The surface covered by the binder, a nanobody (VHH), lay across several strands and two loops of a thioesterase domain-containing protein. It mixed exposed basic side chains with a small hydrophobic patch, a glycine-rich turn and an acidic loop. All structures and binding outcomes described here were computed, and none was measured.

Target sequence: MFIASYISQAETALSNFWRTRPLVDDEPIYIARKASCSLHRPLRYDDLARFSVSVNKIGGKSIGFVVAVETGNELAAEVEILWLAVRGDEHDPAPLPEDTRDWLYKYLA

Starting nanobody, numbered sequentially rather than by an antibody scheme: EVQLVESGGGLVQAGGSLRLSCVASGIDIRDDIMAWYRQPPGNERDWVATIDPLGTNAADSVKGRFTVSRDNAKNTLYLQMNSLEPEDTATYYCWDDDYDIWGQGTLVTVSS

Folding the sequences together gives this model.
Amino acid sequence: MFIASYISQAETALSNFWRTRPLVDDEPIYIARKASCSLHRPLRYDDLARFSVSVNKIGGKSIGFVVAVETGNELAAEVEILWLAVRGDEHDPAPLPEDTRDWLYKYLA
Amino acid sequence: EVQLVESGGGLVQAGGSLRLSCVASGIDIRDDIMAWYRQPPGNERDWVATIDPLGTNAADSVKGRFTVSRDNAKNTLYLQMNSLEPEDTATYYCWDDDYDIWGQGTLVTVSS
């Protein structure tokens, strides 16, 4: 499996995870600033992989996620994704809403 | 033990330049999201410029005049301020996202 495929599927998993967050008023926009992939063992083309999301960093205005890629309950890869919270046309950094921060702590690894 | 310390502020005439420094201790700032903010007298703290792993961004009011940069070897964030205007008068603060911490600020006064 190509590295781009790991990142693409990890972002899909992250999008699905993100939809489960509590609703908040006046929520900032989140933009991806960095993604990196660490390969621990190769996946074969026909392997079944599970993507699971956890939080590895909760900053003042950013969120770091880790998407673990597992097959047969063994870790094959990890995709780290960094989001920055922003507002307005200039995309000035915005603080994480309190309820969002509290919810994220439940998943902090 | 984690600390940001700003310096380099002072009095400067309009059209002048200053470089602010923010020295970090107790943390490694490499690849952190960091920013400069400023608080004009009697006003709220406003965003000035941000640096992150992909690059930099700045508020429209300072674009082309202010440049944020980082020296990882010195663990220091910089703000180069050119073509200063009286409206740039403020206390300037350094901020690190990972630790959500602020420095104590450095005062910049721009006289006409």

Initially, CDR1 residue I33 rested on target L82 and L84, CDR2 faced target R33 and K34, and CDR3 lay along target K57 to S62. Framework residues reached target K61, E90, D92 and P93. Each variant was compared with the reference, the best design up to that point.

## A59K

Binder A59, in CDR2, only grazed target E90. Substituting lysine gave a predicted gain and a new reference. K59 lightly touched both E90 and D92, so its positive charge probably complemented this acidic loop.

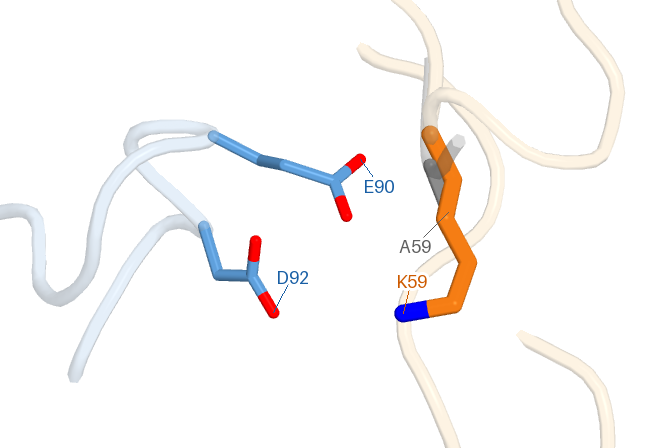
A59K beside target E90 and D92, with the old side chain gray, the new one orange and target residues blue. In every panel, a dashed line is a polar contact in that particular model; a bond that most other predictions lack is treated as absent in the text.

## D52T

In CDR2, D52 formed a salt bridge with target R33. Its replacement by threonine was computed to be strongly unfavorable, leaving no reliable binding pose. Threonine cannot supply the charge pairing, which may have anchored the loop.

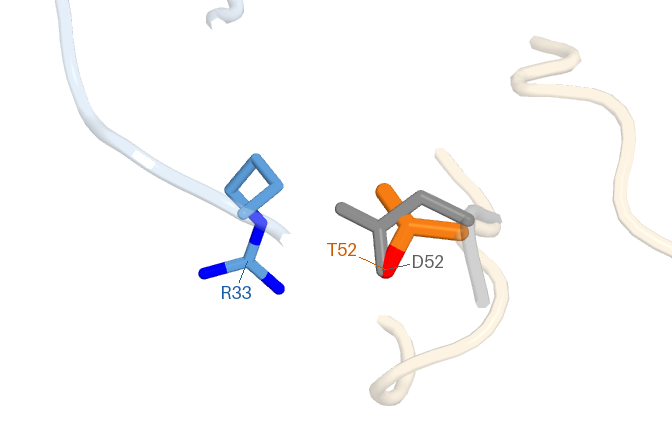
D52T near target R33, overlaid on the earlier pose.

## D52E, L54F and D97E

Binder D52 and L54 both engaged target R33. In CDR3, D97 paired with target K57, touched G59, and hydrogen-bonded to the backbone of G60, K61 and S62 and to the S62 side chain. The triple variant was a far poorer predicted binder and could not be placed with confidence. Both charges were preserved, so added length or bulk may have been responsible, but no single substitution could be blamed.

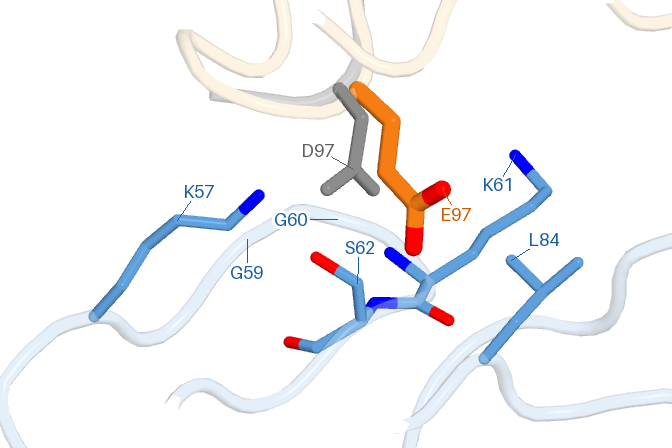
D97E with target K57, G59 to S62 and L84, overlaid on the earlier pose.

## P53S

Binder P53 lay against target K34 and L82. With serine here, the design was predicted to bind better and became the reference. S53 merely brushed K34, while binder Y37 regained a hydrogen bond to target K61 and binder K59 paired with target D92. Removing the rigid ring may have let the nanobody settle more favorably.

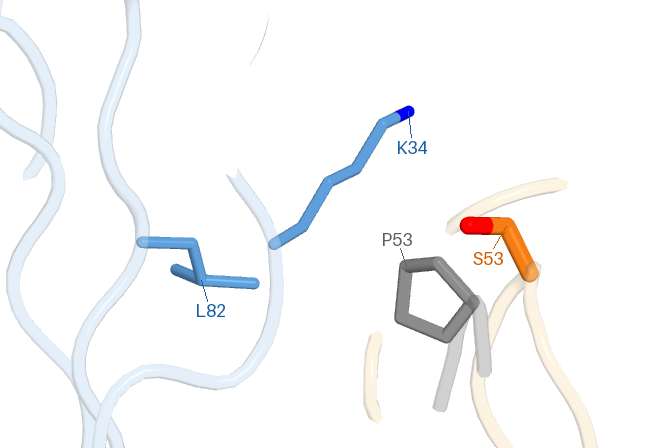
P53S beside target K34 and L82.

## G55K

Binder G55, in CDR2, made marginal contact with target R33. Lysine brought a large predicted loss, and no dependable pose emerged. Repulsion from R33 could explain this, as could a backbone conformation that needed glycine.

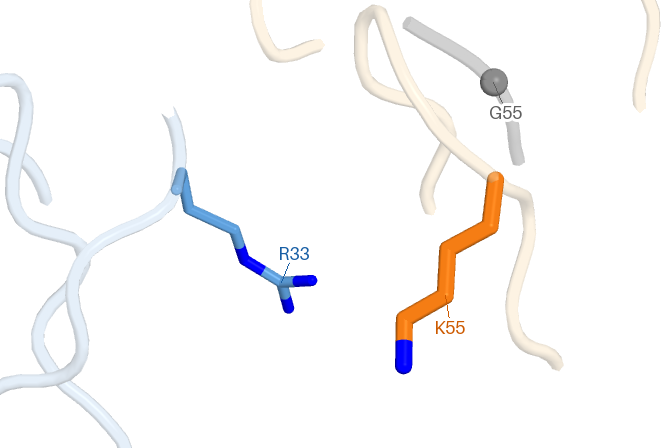
G55K near target R33.

## D100V

CDR3 residue D100 sat against target G60. Valine was predicted to improve binding and was carried forward. V100 covered both G59 and G60, and binder D97 also packed against G60, though it lost its salt bridge to K57. A closer fit to the exposed glycine backbone may have outweighed that loss.

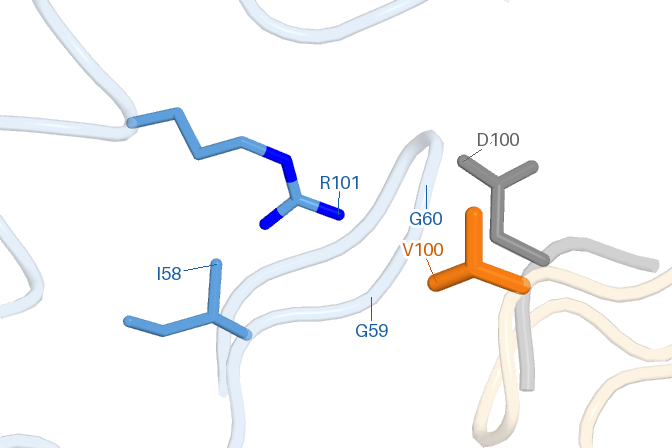
D100V with target I58, G59, G60 and R101.

## D98P

Binder D98 packed against target K57 and formed a salt bridge with it. The proline variant was predicted to bind far worse and had no trustworthy pose. In this CDR3 sequence, losing the charge pair or constraining the backbone may have displaced the loop.

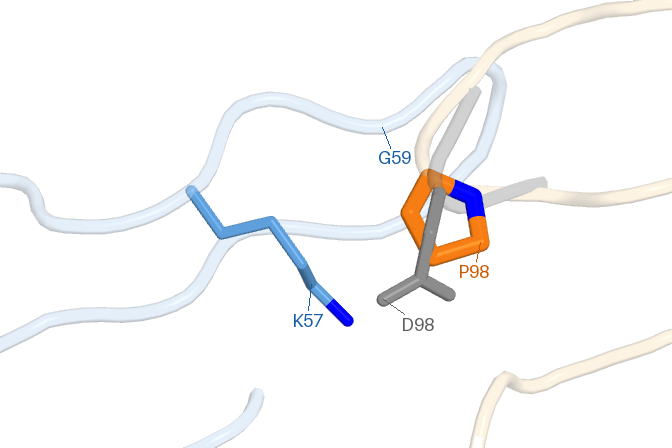
D98P near target K57 and G59, overlaid on the earlier pose.

## S53R

In the reference, binder S53 had no persistent target contact. Arginine was computed to be highly unfavorable. The nanobody adopted a different pose, with R53 pairing with target E98 and lying against the like-charged R101. A long cation was probably ill suited to the original site near target R33 and K34.

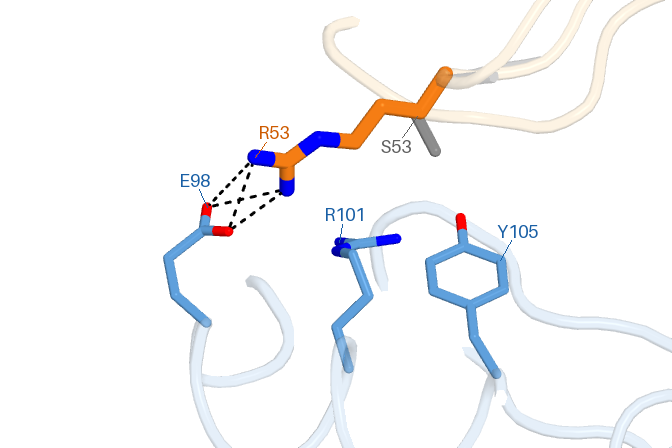
S53R with target E98, R101 and Y105, the old binder overlaid on the new pose.

## L54A

Binder L54 rested on target R33 and K34. Trimming it to alanine left predicted binding essentially unchanged, and leucine was retained. A54 still touched both residues, suggesting that the rest of the leucine side chain added little.

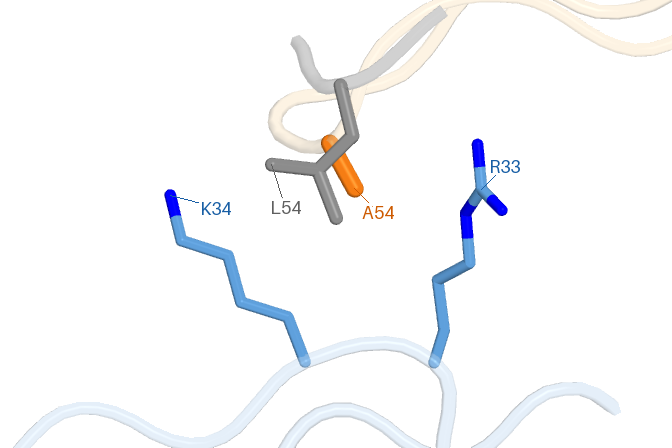
L54A beside target R33 and K34.

## S53P

This substitution restored the original proline in place of S53, which lacked a stable target contact. The result was a poorer predicted binder. P53 made no lasting contact either, so contacts did not explain the difference, and backbone restriction remained a plausible cause.

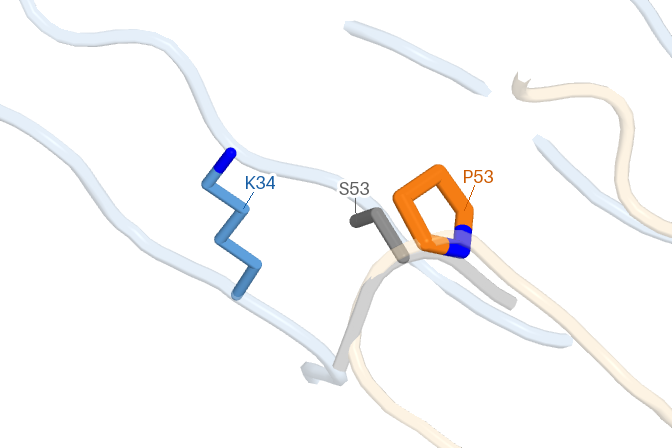
S53P near target K34.

## D52S

The aspartate that paired with target R33 was changed to serine. A large predicted loss followed, with no credible pose. Together with the threonine variant, this suggested that a small hydroxyl side chain could not stand in for the carboxylate.

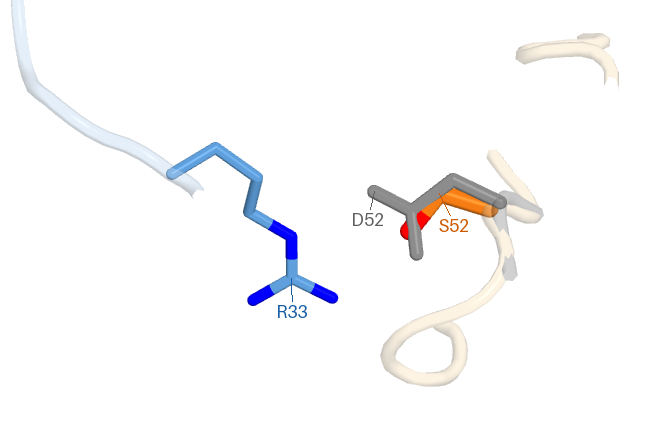
D52S near target R33, overlaid on the earlier pose.

## D97N

Binder D97 packed along target G59 to K61 and hydrogen-bonded to the G60 to S62 backbone and the S62 side chain. Asparagine was predicted to impair binding severely, and the complex could not be modelled confidently. Although similar in size, it exchanges an acceptor oxygen for a donor and loses the charge. The turn probably needed a carboxylate to receive its backbone NH groups.

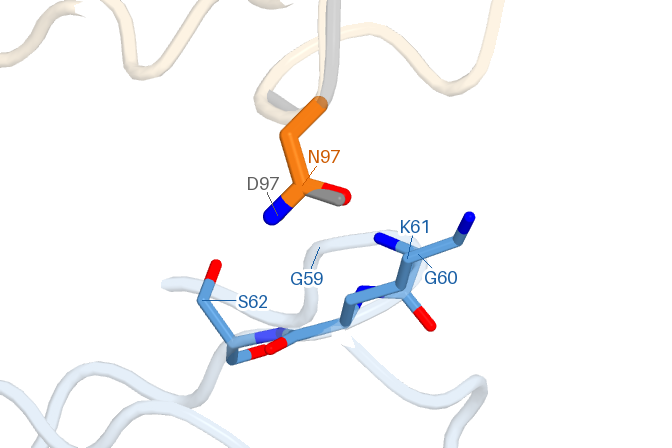
D97N with target G59 to S62, overlaid on the earlier pose.

## D98P, Y99P and V100E

Three adjacent CDR3 residues changed together: D98 had paired with target K57, Y99 had made no consistent contact, and V100 had covered target G59 and G60. The combination was computed to be favorable and became the reference.

P98 packed against K57 and L82, P99 skimmed I58 and G59, and E100 lay on G60. In CDR1, D31 gained a salt bridge to target K34 and I33 reached target L84, while binder D97 lost its backbone-to-backbone bond with G60. Because D98P alone had been so unfavorable, its effect evidently depended on its neighbors. Consecutive prolines may have set a better loop shape, but the gain belonged to the group.

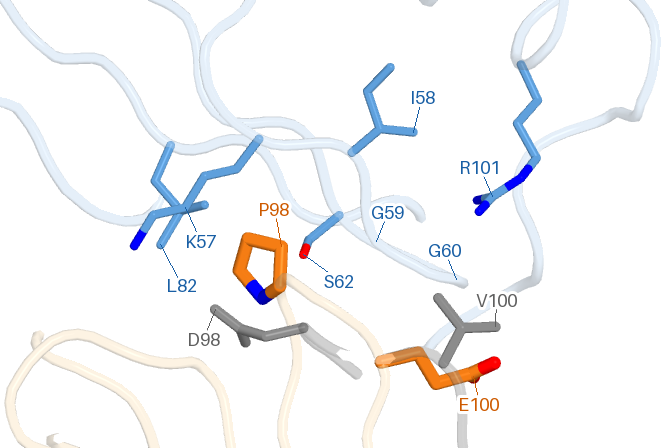
D98P and V100E with target K57 to G60, S62, L82 and R101.

## W95E

In CDR3, W95 packed against target K61. Glutamate made this a much poorer predicted binder, even though E95 formed a salt bridge with K61. An exposed ion pair probably could not replace the broad ring, which shielded the lysine's aliphatic stem and may have supported the binder's own loop.

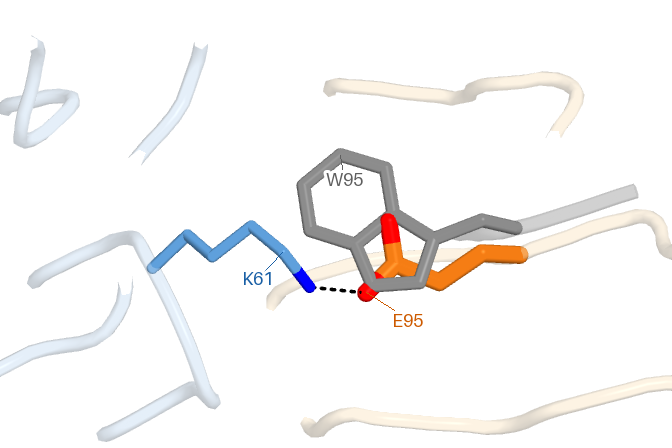
W95E beside target K61.

## S53D

Binder S53 now rested against target K34. Aspartate made no appreciable difference to predicted binding, so serine stayed. D53 formed a salt bridge with K34 while binder D31 lost its packing against that lysine, and the two effects may have cancelled.

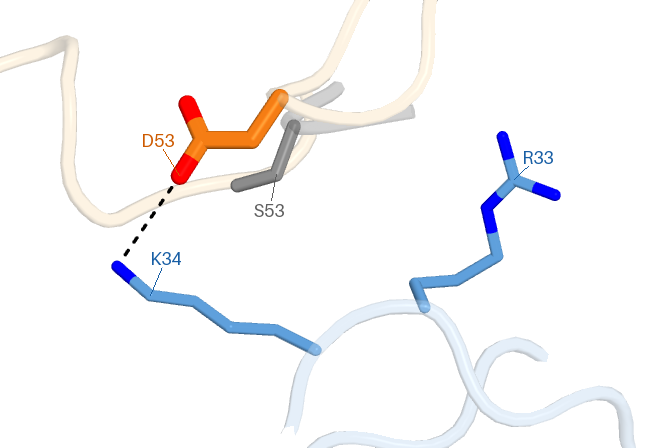
S53D beside target R33 and K34.

## S53R with the altered CDR3

Arginine again replaced S53, this time removing a serine that touched target K34. It was predicted to impair binding, by a smaller margin than before. R53 only glanced off target R33, consistent with a large cation finding no partner on this basic patch.

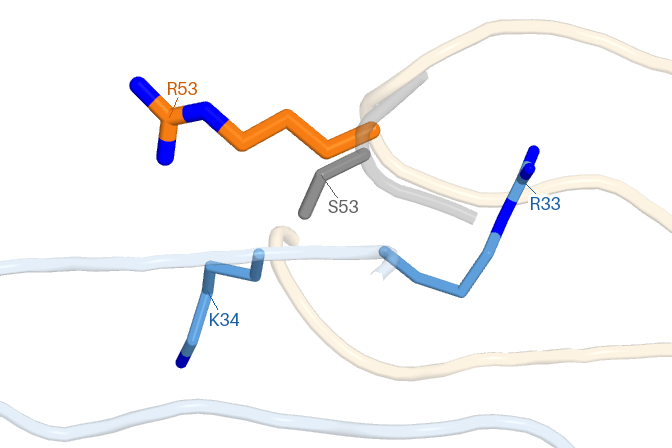
S53R near target R33 and K34.

## P98A

Binder P98 contacted target K57 and L82. Alanine produced a predicted loss and was not kept. A98 touched only K57, and the contacts of binder D31 with target K34 and binder I33 with target L84 disappeared. In this loop, the proline ring appeared to provide packing and to help seat CDR1.

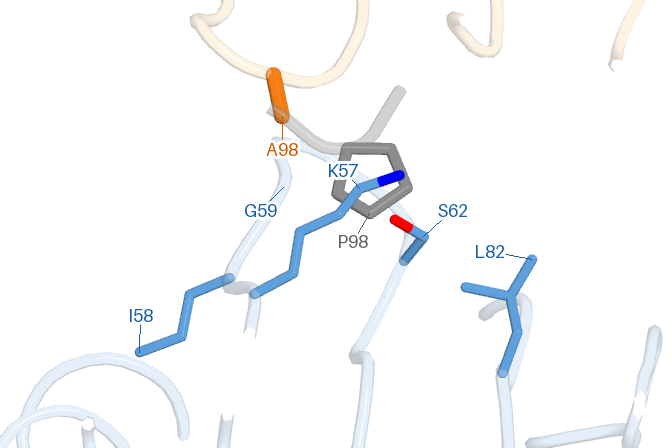
P98A with target K57 to G59, S62 and L82.

## The final design and the target's preferences

The best design carried A59K, P53S, D98P, Y99P and V100E, the last having replaced the earlier D100V. It was predicted to bind far better than the start, with a confidently modelled interface.

Final sequence: EVQLVESGGGLVQAGGSLRLSCVASGIDIRDDIMAWYRQPPGNERDWVATIDSLGTNAKDSVKGRFTVSRDNAKNTLYLQMNSLEPEDTATYYCWDDPPEIWGQGTLVTVSS

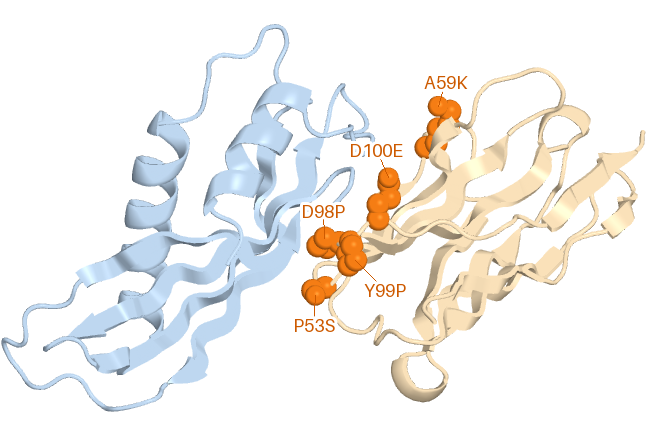
The final complex, with the target pale blue, the binder pale orange and side chains that differ from the start as orange spheres.

The predictions favored aspartate at binder position 52, opposite target R33, and at 97, against the target's G60 to S62 turn. They also favored tryptophan at 95 over target K61, glycine at 55, lysine at 59 near the acidic loop, and a small polar residue at 53. Proline suited position 98, against target K57 and L82, when accompanied by P99 and E100, whereas position 54 tolerated alanine as well as leucine. Binder D31 on target K34, I33 on L82 and L84, and W47 on D92 and P93 contributed contacts, although they were never varied.

The changes to avoid were neutral replacements for binder D52 or D97, cations at 53 or 55, proline at 53, D98P on its own, and trading the packing of W95 for a salt bridge.